This worked example concerns the antibiotic biosynthesis monooxygenase from Acetobacteraceae, of which the sequence shown may be one domain, and a nanobody directed against it.

Target sequence: MHAVIFEVRPKDGRLDEYFGHARLLRPELEAIDGFIENIRYRSLTRPGVLLSVSLWRDEAALIAWRRHTLHHRAQAEARRALFAEYRLRVGVLADDGAHVSLLTARREGAADMAPEGLARDLGLDPAMPGLLGWDVFEAVLTPGDVLLLRSGTVDGAGEGASHRLVRVIRDYGMTDRREAPQSFPDETGAA

Starting nanobody, the first template: QVQLQESGGGLVQAGGSLRLSCAASGSTSSISWTGWYRQAPGKLRELVAAILSSGVELYADSVKGRFTISRDNAKNTVYLQMNSLKAEDTAVYYCNAFYVSRRTYGDYWGQGTQVTVSS

Here is the predicted structure of the unmutated complex.
């Protein structure tokens, strides 16, 4: 099973347009064979930052989605023009060599909690030696559904939290493009 | 609160036209965009078209060139002109108003209006 972890900050004043494009794409995303789920969250520590976490059966399903977006290039380019910053991580759900920890839980009233307090309740230890970074999020469509994202080699989970570990295959953003896929990655499926 | 009232649905032959209207009332100043979704039986609700407060128009690829969204600010009404209708356009059409801020967003929905395209 593969995960895509997409953090994005749309340009100021363009958040509504970003959501419009995302909503236009949703039926096409869900029609991809091997699509499992996609949940969008809002960062509770970084105003204007959104997180999209998607789960996919295998890498072939991800390639099919990227190929679909290339066939709709004008729409894909219009959506990307809305980004001020982004970071995209693609990986495998696996315990060995994990670089990302996703903790999900239900917490009523999460928006009224101090974000670091919520993160500690979900299992954050800011002093953990392997921790490289973290943020805490609330699901856009289901207030009270929360996610703690931890980067690095970390362990521990809060009460009632589901834990997913991700071994990152690709990690790239707007400026660091070294791990970004080619336009048509038919041979990357073999590599 | 925002209340949305759709009108203009009905039965139409393939190749025909229909115009939907969505009148908004209540506290409308926070609305970021107004538009239409549609839902065919056994399918998920999908965005068809939206017009942002800025005037930016968004269209699903399946309706581009056939549907036109417009707004009359004096009437708080958004229109969907549907031309060259096809059988696959048969669905319940819902008016939607969306608000978004750094901390809060959500949707208002109309009750829906049936559009049926016969061959």
């Amino acid at each position: 099973m593969h995960a895509v972890i997409f953090e994005v900050r749309p340009k100021d004043g363009r958040l509504d347009e970003y959501f419009g494009h995302a909503r236009l794409l949703r039926p096409e995303l869900e029609a991809i064979d091997g699509f499992i789920e996609n949940i969008r969250y809002r960062s509770l520590t970084r105003p204007g930052v959104l997180l999209s976490v998607s789960l996919w059966r295998d890498e072939a399903a991800l390639i099919a989605w990227r190929r679909h977006t290339l066939h709709h290039r004008a729409q894909a380019e219009a959506r990307r023009a809305l980004f001020a910053e982004y970071r995209l991580r693609v990986g495998v759900l696996a315990d060995d060599g994990a670089h990302v920890s996703l903790l999900t839980a239900r917490r009523e009233g999460a928006a009224d909690m101090a974000p670091e307090g919520l993160a500690r309740d979900l299992g954050l230890d800011p002093a953990m030696p392997g921790l490289l970074g973290w943020d805490v999020f609330e699901a856009v469509l289901t207030p009270g559904d929360v996610l703690l994202l931890r980067s690095g080699t970390v362990d521990g989970a809060g009460e009632g939290a589901s834990h997913r570990l991700v071994r990152v295959i690709r990690d790239y953003g707007m400026t660091d493009r070294r791990e970004a896929p080619q336009s048509f990655p038919d041979e990357t499926g073999a590599a | 609160q925002v209340q949305l009232q759709e009108s203009g649905g009905g039965l139409v032959q393939a190749g025909g036209s229909l115009r939907l209207s969505c009148a908004a009332s209540g506290s409308t100043s926070s609305i970021s965009w107004t538009g239409w979704y549609r839902q065919a039986p056994g399918k998920l609700r999908e965005l068809v078209a939206a017009i942002l407060s800025s005037g930016v128009e968004l269209y699903a690829d399946s309706v581009k060139g056939r549907f036109t969204i417009s707004r009359d600010n004096a009437k708080n009404t958004v229109y969907l002109q549907m031309n060259s209708l096809k059988a696959e356009d048969t669905a319940v059409y819902y008016c939607n108003a969306f608000y978004v801020s750094r901390r809060t967003y959500g949707d208002y929905w109309g009750q829906g209006t049936q559009v049926t395209v016969s061959s």

Residues are numbered sequentially along each chain. Every structure and outcome described here was computed, and none has been checked by experiment.

### Variant 1: S32R, N96W, F98Y

Three positions changed together. In the template, S32 in CDR1 only grazed the target's D16, and N96 in CDR3 only brushed its R23. F98, also in CDR3, was more deeply engaged, lying against the target's F19 and R23. With S32R, N96W and F98Y in place, the target was predicted to be engaged far worse than by the template, which stayed as it was. No reliable placement of the complex emerged, so the new contacts cannot be described. Two of the mutations introduced much larger side chains, and crowding is a possible reason, but the three effects cannot be separated.

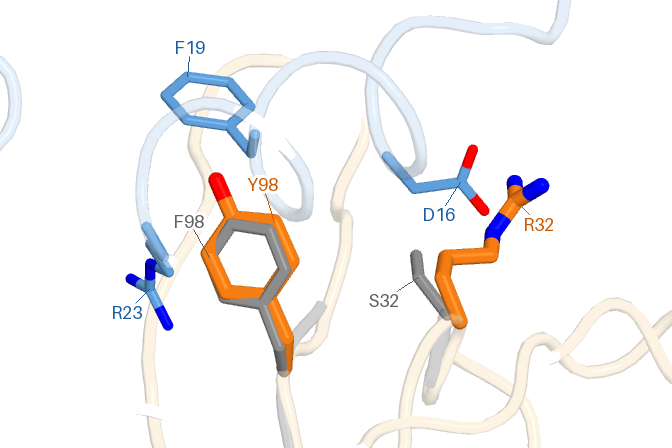
Close-up of S32R and F98Y, laid onto the earlier design's pose, with the old side chains in gray, the new ones in orange and target residues D16, F19 and R23 in blue. Here and below, any dashes link polar atoms that lie close in one sampled model; only those that persist from model to model count as bonds in the text.

### Variant 2: Y105R

Y105 sits in CDR3, where its aromatic ring rested against the target's F19, R42 and V140. The mutation replaced that ring with a long, positively charged side chain. Relative to the template, Y105R seemed to strongly disfavor complex formation with the target, according to the prediction, and it was not carried forward. The modelled complex was too uncertain to show what R105 would touch. The likely problem is a charge placed where a neutral side chain had packed, partly against greasy residues.

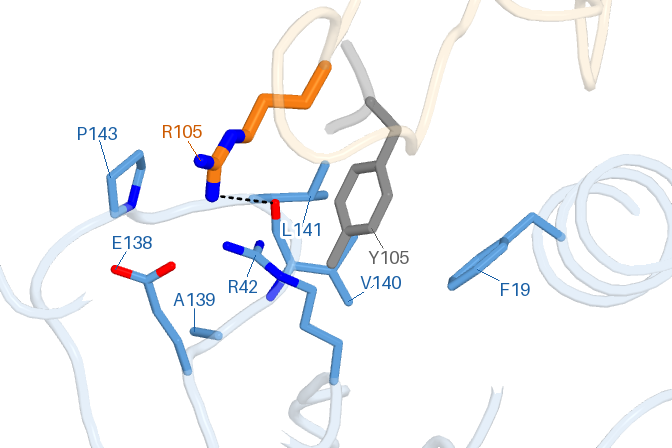
Close-up of Y105R with target residues F19, R42, E138, A139, V140, L141 and P143.

### Variant 3: S32Y

This mutation returned to CDR1 alone, exchanging the small S32, which made only slight contact with the target's D16, for a bulky aromatic residue. The predicted target affinity of the S32Y variant was far lower than that of the template, so serine was retained. Again there was no dependable pose from which to read new contacts. Since the original contact was so slight, the loss probably reflects the size of the newcomer more than anything serine had contributed.

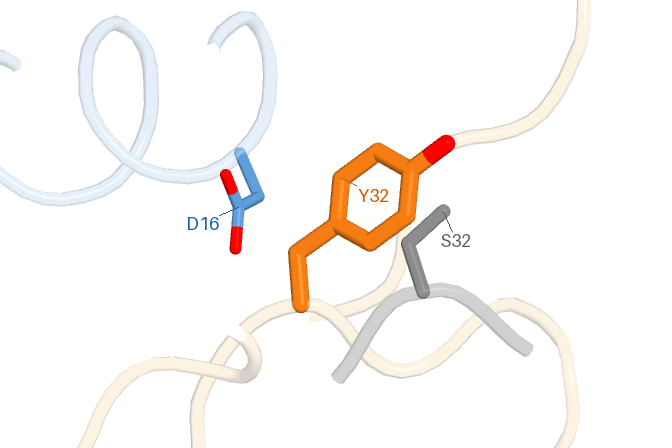
Close-up of S32Y with target residue D16.

### Variant 4: L58K

L58 in CDR2 placed a greasy side chain against the target's G20 and H21. The mutation put a flexible, positively charged one there. L58K versus the template: far weaker, by prediction. The template kept its leucine. The position of K58 could not be modelled with confidence, but burying a charge where a greasy side chain had packed is a plausible cost.

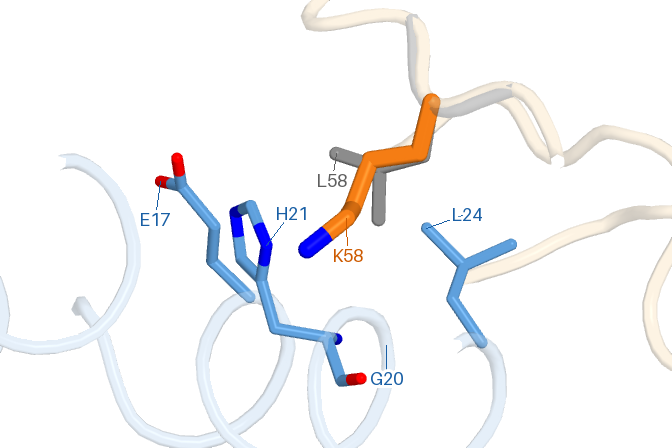
Close-up of L58K, laid onto the earlier design's pose, with target residues E17, G20, H21 and L24.

### Variant 5: Y59A, R102K, Y105D

One CDR2 and two CDR3 residues changed at once. Y59 made marginal contact with the target's L24. R102 formed a salt bridge with D12, and its side chain hydrogen-bonded to the backbone of P47 while lying against that residue. Y105 covered the target's F19, R42 and V140. The predicted grip of the Y59A, R102K, Y105D variant on the target was far looser than before, and all three mutations were dropped. No trustworthy arrangement was found. Y105D again put a charge in place of a neutral ring, which may have contributed, but the result cannot be assigned to any one mutation.

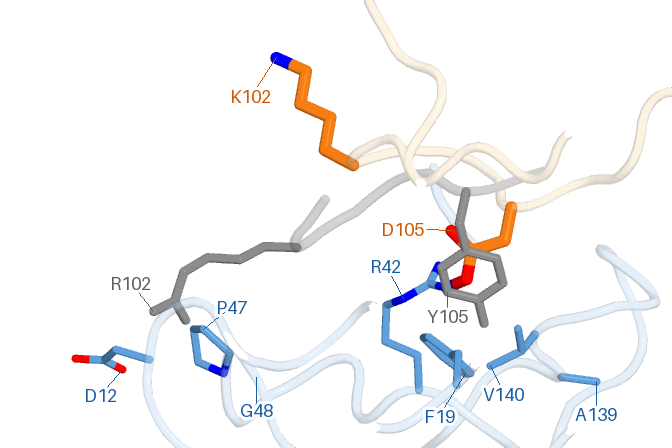
Close-up of R102K and Y105D with target residues D12, F19, R42, P47, G48, A139 and V140.

### Variant 6: Y105E

Here position 105 was tested alone with an acidic residue. The tyrosine it replaced lay against the target's F19, R42 and V140, and one of those neighbors, R42, is positively charged. With Y105E in place, the target was nevertheless predicted to be engaged far worse than by the template, and Y105 remained. No new contacts could be read with confidence. Attraction to R42 evidently did not rescue the variant; as with arginine, a charged group may simply suit this partly greasy surroundings poorly.

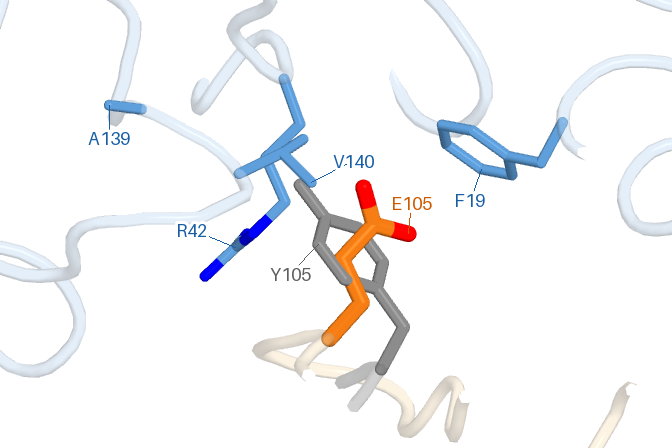
Close-up of Y105E with target residues F19, R42, A139 and V140.

### Variant 7: L52A

L52 in CDR2 lay across the target's D16 and E17. Alanine kept the position nonpolar but removed most of the side chain. Relative to the template, L52A seemed to strongly disfavor complex formation with the target in the prediction, and leucine was kept. The complex could not be placed reliably. Lost packing surface is the simplest explanation.

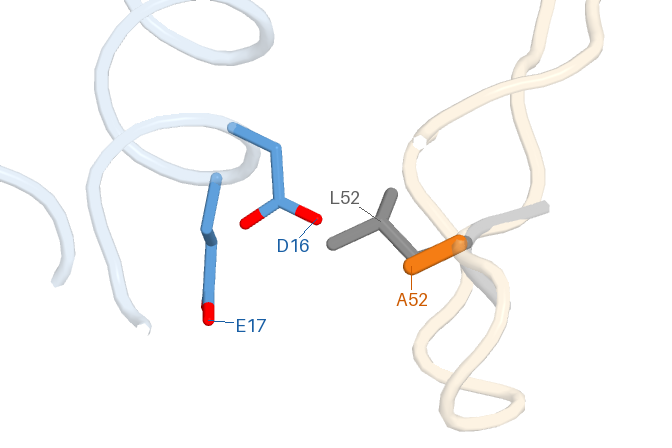
Close-up of L52A, laid onto the earlier design's pose, with target residues D16 and E17.

### Variant 8: W33Y, L58K, R102Q

W33 in CDR1 packed against the target's R23, L58 against its G20 and H21, and R102 bound D12 and P47. All three changed together. The predicted target affinity of this variant was far lower than the template's, and none of the mutations was retained.

This time a pose could be examined, and the binder had shifted. Y33 touched the target's G20, R23 and L24, K58 formed a salt bridge with E28 and lay against L24, and the backbone of Q102 hydrogen-bonded to R42. Elsewhere, the S32 side chain gained a hydrogen bond to the backbone of D16, A50 reached L24, and L52 exchanged D16 for H21. The hydrogen bond from Y37 to R23 disappeared, as did the unfavorable closeness of D61 to E28. The contacts do not explain the size of the loss: new ones formed, yet the prediction was much poorer.

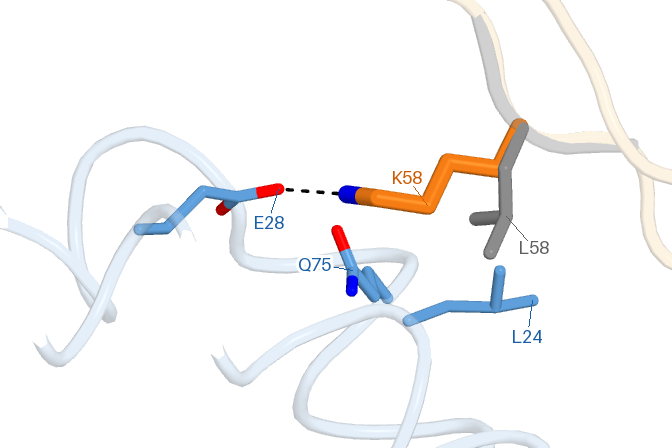
Close-up of L58K, with the old binder laid onto the new pose and target residues L24, E28 and Q75.

### Variant 9: R103E

R103 in CDR3 hydrogen-bonded to the target's R42 through its backbone. The mutation reversed the charge of its side chain. R103E versus the template: roughly equivalent, by prediction. The template was left unchanged. E103 made the same backbone hydrogen bond to R42, which probably explains why so drastic a side-chain change mattered so little.

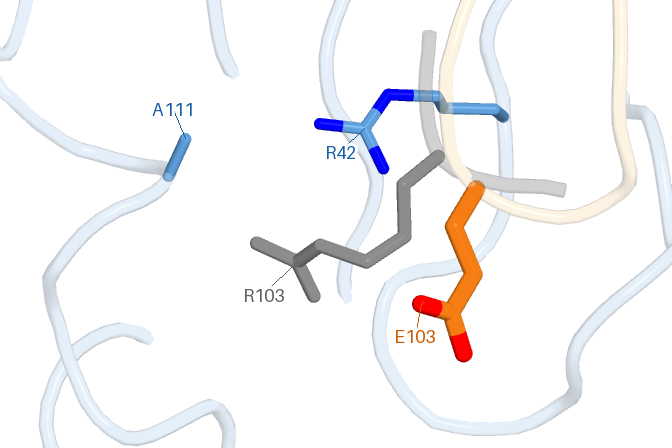
Close-up of R103E with target residues R42 and A111.

### Variant 10: S32N, L58M, Y105E

Three familiar positions changed together: S32, lightly touching the target's D16; L58, against G20 and H21; and Y105, against F19, R42 and V140. The predicted grip of the S32N, L58M, Y105E variant on the target was far looser than before, and the template stood. No firm pose was available. Y105E had already been predicted to be very damaging alone, so it may account for much of the loss; the shares of S32N and L58M remain unknown.

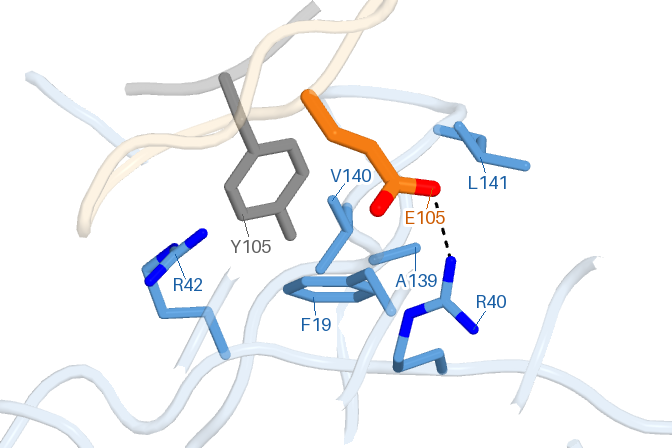
Close-up of Y105E with target residues F19, R40, R42, A139, V140 and L141.

### Variant 11: Y105S

The same CDR3 tyrosine, in contact with the target's F19, R42 and V140, was now replaced by a small, neutral, polar residue. With Y105S in place, the target was predicted to be engaged better than by the template, and the mutation was carried forward. S105 gave up the broad packing but hydrogen-bonded to R42, while the neighboring R102 gained contact with G48. A small side chain that is polar without being charged appears to suit this spot.

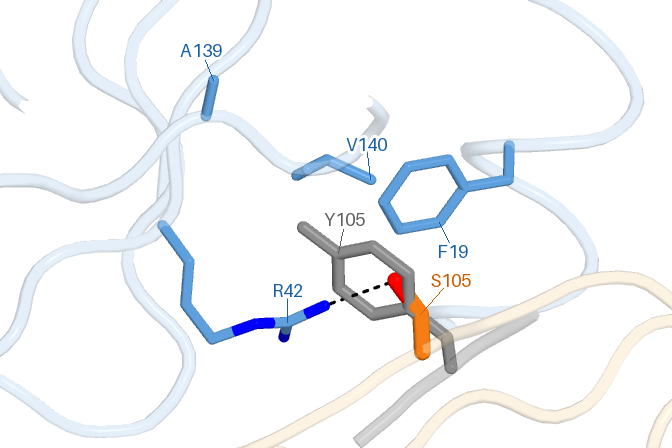
Close-up of Y105S with target residues F19, R42, A139 and V140.

### Variant 12: S101L

In the new template, S101 in CDR3 came only lightly near the target's L15 and R42. Leucine made the side chain larger and greasy. Relative to the template, S101L seemed to strongly disfavor complex formation with the target in the prediction, so S101 stayed. L101 found no lasting contact of its own. V100 lost its packing against D16, and R102 its packing against P47 and G48. The bulkier residue may have disturbed its neighbors in the loop.

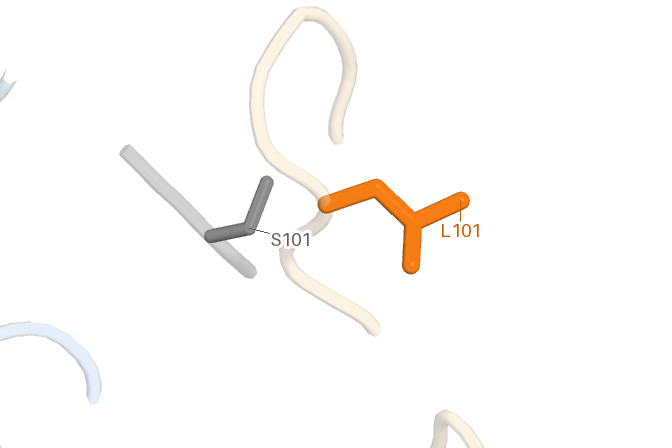
Close-up of S101L, with no target residue close enough to be drawn.

### Variant 13: V56K

V56 in CDR2 made only faint contact with the target's E17. The mutation supplied a long side chain with a positive charge. The predicted target affinity of the V56K variant was higher than that of the template, and K56 joined S105 in the new one. K56 lay along E17 and formed a salt bridge with it, although it also came near the like-charged R14. The attraction to E17 probably outweighed that repulsion.

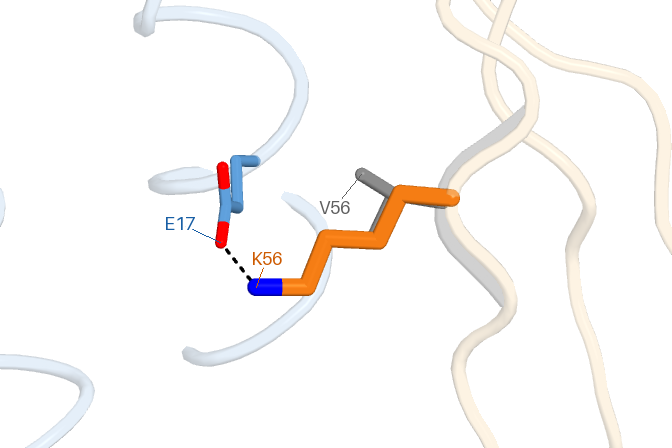
Close-up of V56K with target residue E17.

### Variant 14: R102M, R103Q, T104L

Three consecutive CDR3 residues changed. The R102 side chain hydrogen-bonded to the backbone of the target's P47; the residue also packed against P47 and G48 and shared a backbone-to-backbone hydrogen bond with G48. R103 hydrogen-bonded to R42 through its backbone and touched P47, while T104 sat at the edge of R42. R102M, R103Q, T104L versus the template: weaker, by prediction. All three were set aside.

M102 still packed against P47 and G48, and its backbone now hydrogen-bonded to R42. Q103 kept its backbone bond to R42 but left P47, and L104 was as peripheral as T104. Methionine's inability to replace arginine's side-chain hydrogen bond may have contributed, though the mutations were not separated.

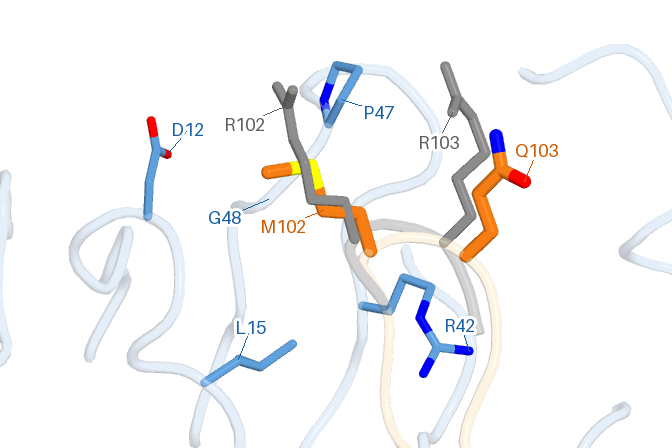
Close-up of R102M and R103Q with target residues D12, L15, R42, P47 and G48.

### Variant 15: S101L, T104V, D107T

S101 and T104 were both peripheral, near the target's L15 and R42 respectively. D107, also in CDR3, formed a salt bridge with R23. The predicted grip of the S101L, T104V, D107T variant on the target was far looser than before, and the template was kept. No confident contacts could be assigned. Threonine has no charge with which to replace the salt bridge, but S101L had already been predicted to be very harmful alone, so the cost of D107T remains unclear.

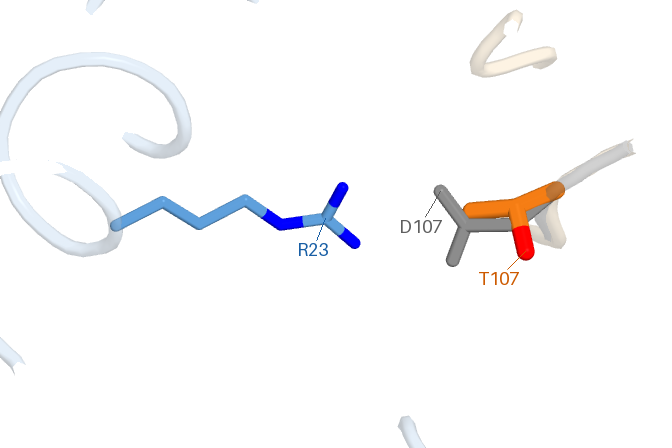
Close-up of D107T, laid onto the earlier design's pose, with target residue R23.

### Variant 16: W33V, L58I, R103Q

W33 rested against the target's R23 and L58 against G20, while R103 made its backbone hydrogen bond to R42 and touched P47. With W33V, L58I and R103Q in place, the target was predicted to be engaged far worse than by the template, which was retained. V33 contacted D16 instead of R23, I58 stayed on G20, and Q103 kept only a slight contact with R42. L44 gained contact with E30, and D61 no longer sat close to the like-charged E28. The loss of the aromatic ring beside R23 is one possible cause among three.

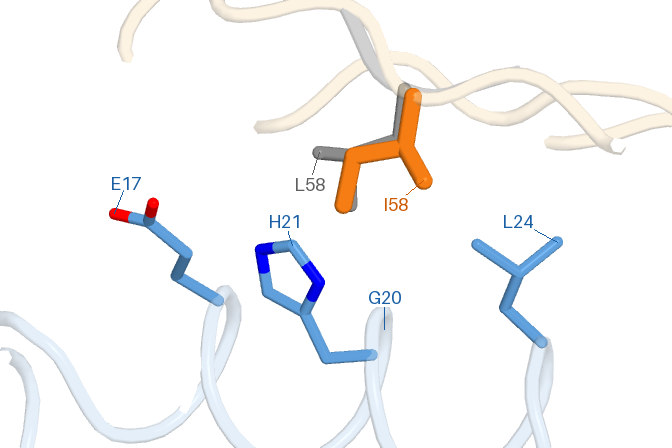
Close-up of L58I with target residues E17, G20, H21 and L24.

### Variant 17: W33F, E57P, V100Y

W33 in CDR1 packed against the target's R23, E57 in CDR2 made no steady contact, and V100 in CDR3 lay against L15, D16 and F19. Relative to the template, W33F, E57P and V100Y together seemed to favor complex formation with the target, by prediction, and all three were carried forward.

F33 touched F19, G20 and R23, while P57 remained out of contact. Y100 left D16 but covered L15, F19, R42, L50 and V140. The S53 side chain gained a hydrogen bond to D16, the S105 side chain gained one to the backbone of V140, and F98 reached V140; R102 lost G48. The larger aromatic surface of Y100 plausibly helped, but the three contributions were not isolated.

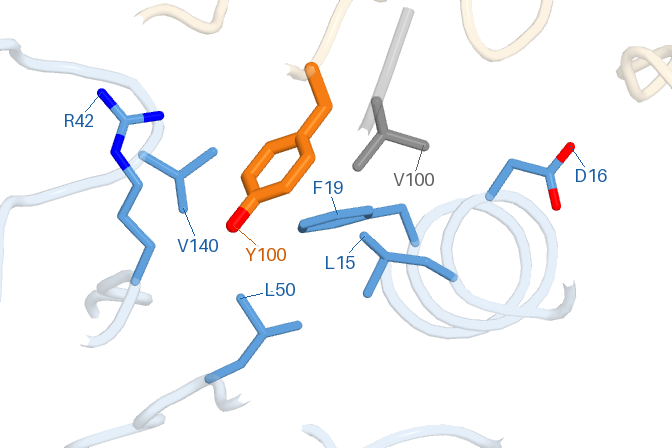
Close-up of V100Y with target residues L15, D16, F19, R42, L50 and V140.

### The overall best design

This variant was the best of the series, predicted to be far better than the starting nanobody. It carries W33F, V56K, E57P, V100Y and Y105S, and its modelled interface is confident.

Best design: QVQLQESGGGLVQAGGSLRLSCAASGSTSSISFTGWYRQAPGKLRELVAAILSSGKPLYADSVKGRFTISRDNAKNTVYLQMNSLKAEDTAVYYCNAFYYSRRTSGDYWGQGTQVTVSS

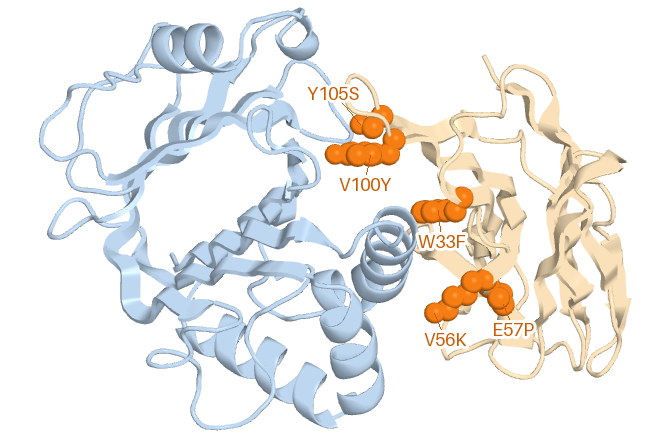
The whole final complex, with the target in pale blue, the binder in pale orange and the side chains that differ from the start as orange spheres.

### What this target wants from a binder

The predictions favor a binder that matches a mixed surface: greasy or aromatic groups around the target's L15, F19, L50 and V140, and polar or charged partners for E17, R23 and R42.

At position 105, they favor a small, neutral, polar side chain. Serine surpassed tyrosine, whereas arginine and glutamate each failed badly alone. At 56, they favor a positive charge facing E17. At 52, leucine's bulk appears important, since alanine was far worse. Leucine also looks best at 58: lysine was very poor alone, while methionine and isoleucine were tried only in losing combinations.

Aromatic residues at 33 and 100 are promising, with phenylalanine and tyrosine in the best design, but these arrived together with E57P. Tyrosine at 33 appeared in a losing combination, so an aromatic ring there is no guarantee.

Positions 32 and 101 favor keeping serine; a bulky replacement at either was very harmful alone. D107 is worth keeping for its salt bridge with R23, though its importance was never isolated. Replacements for R102 lost only in company, so caution there is reasonable but unproven. Position 103 appears more tolerant, since its backbone could hold R42 even when the side chain's charge was reversed.

Above all, the predictions advise against placing a charge at 105 or 58, or bulk at 32 or 101, merely because a partner seems to lie nearby.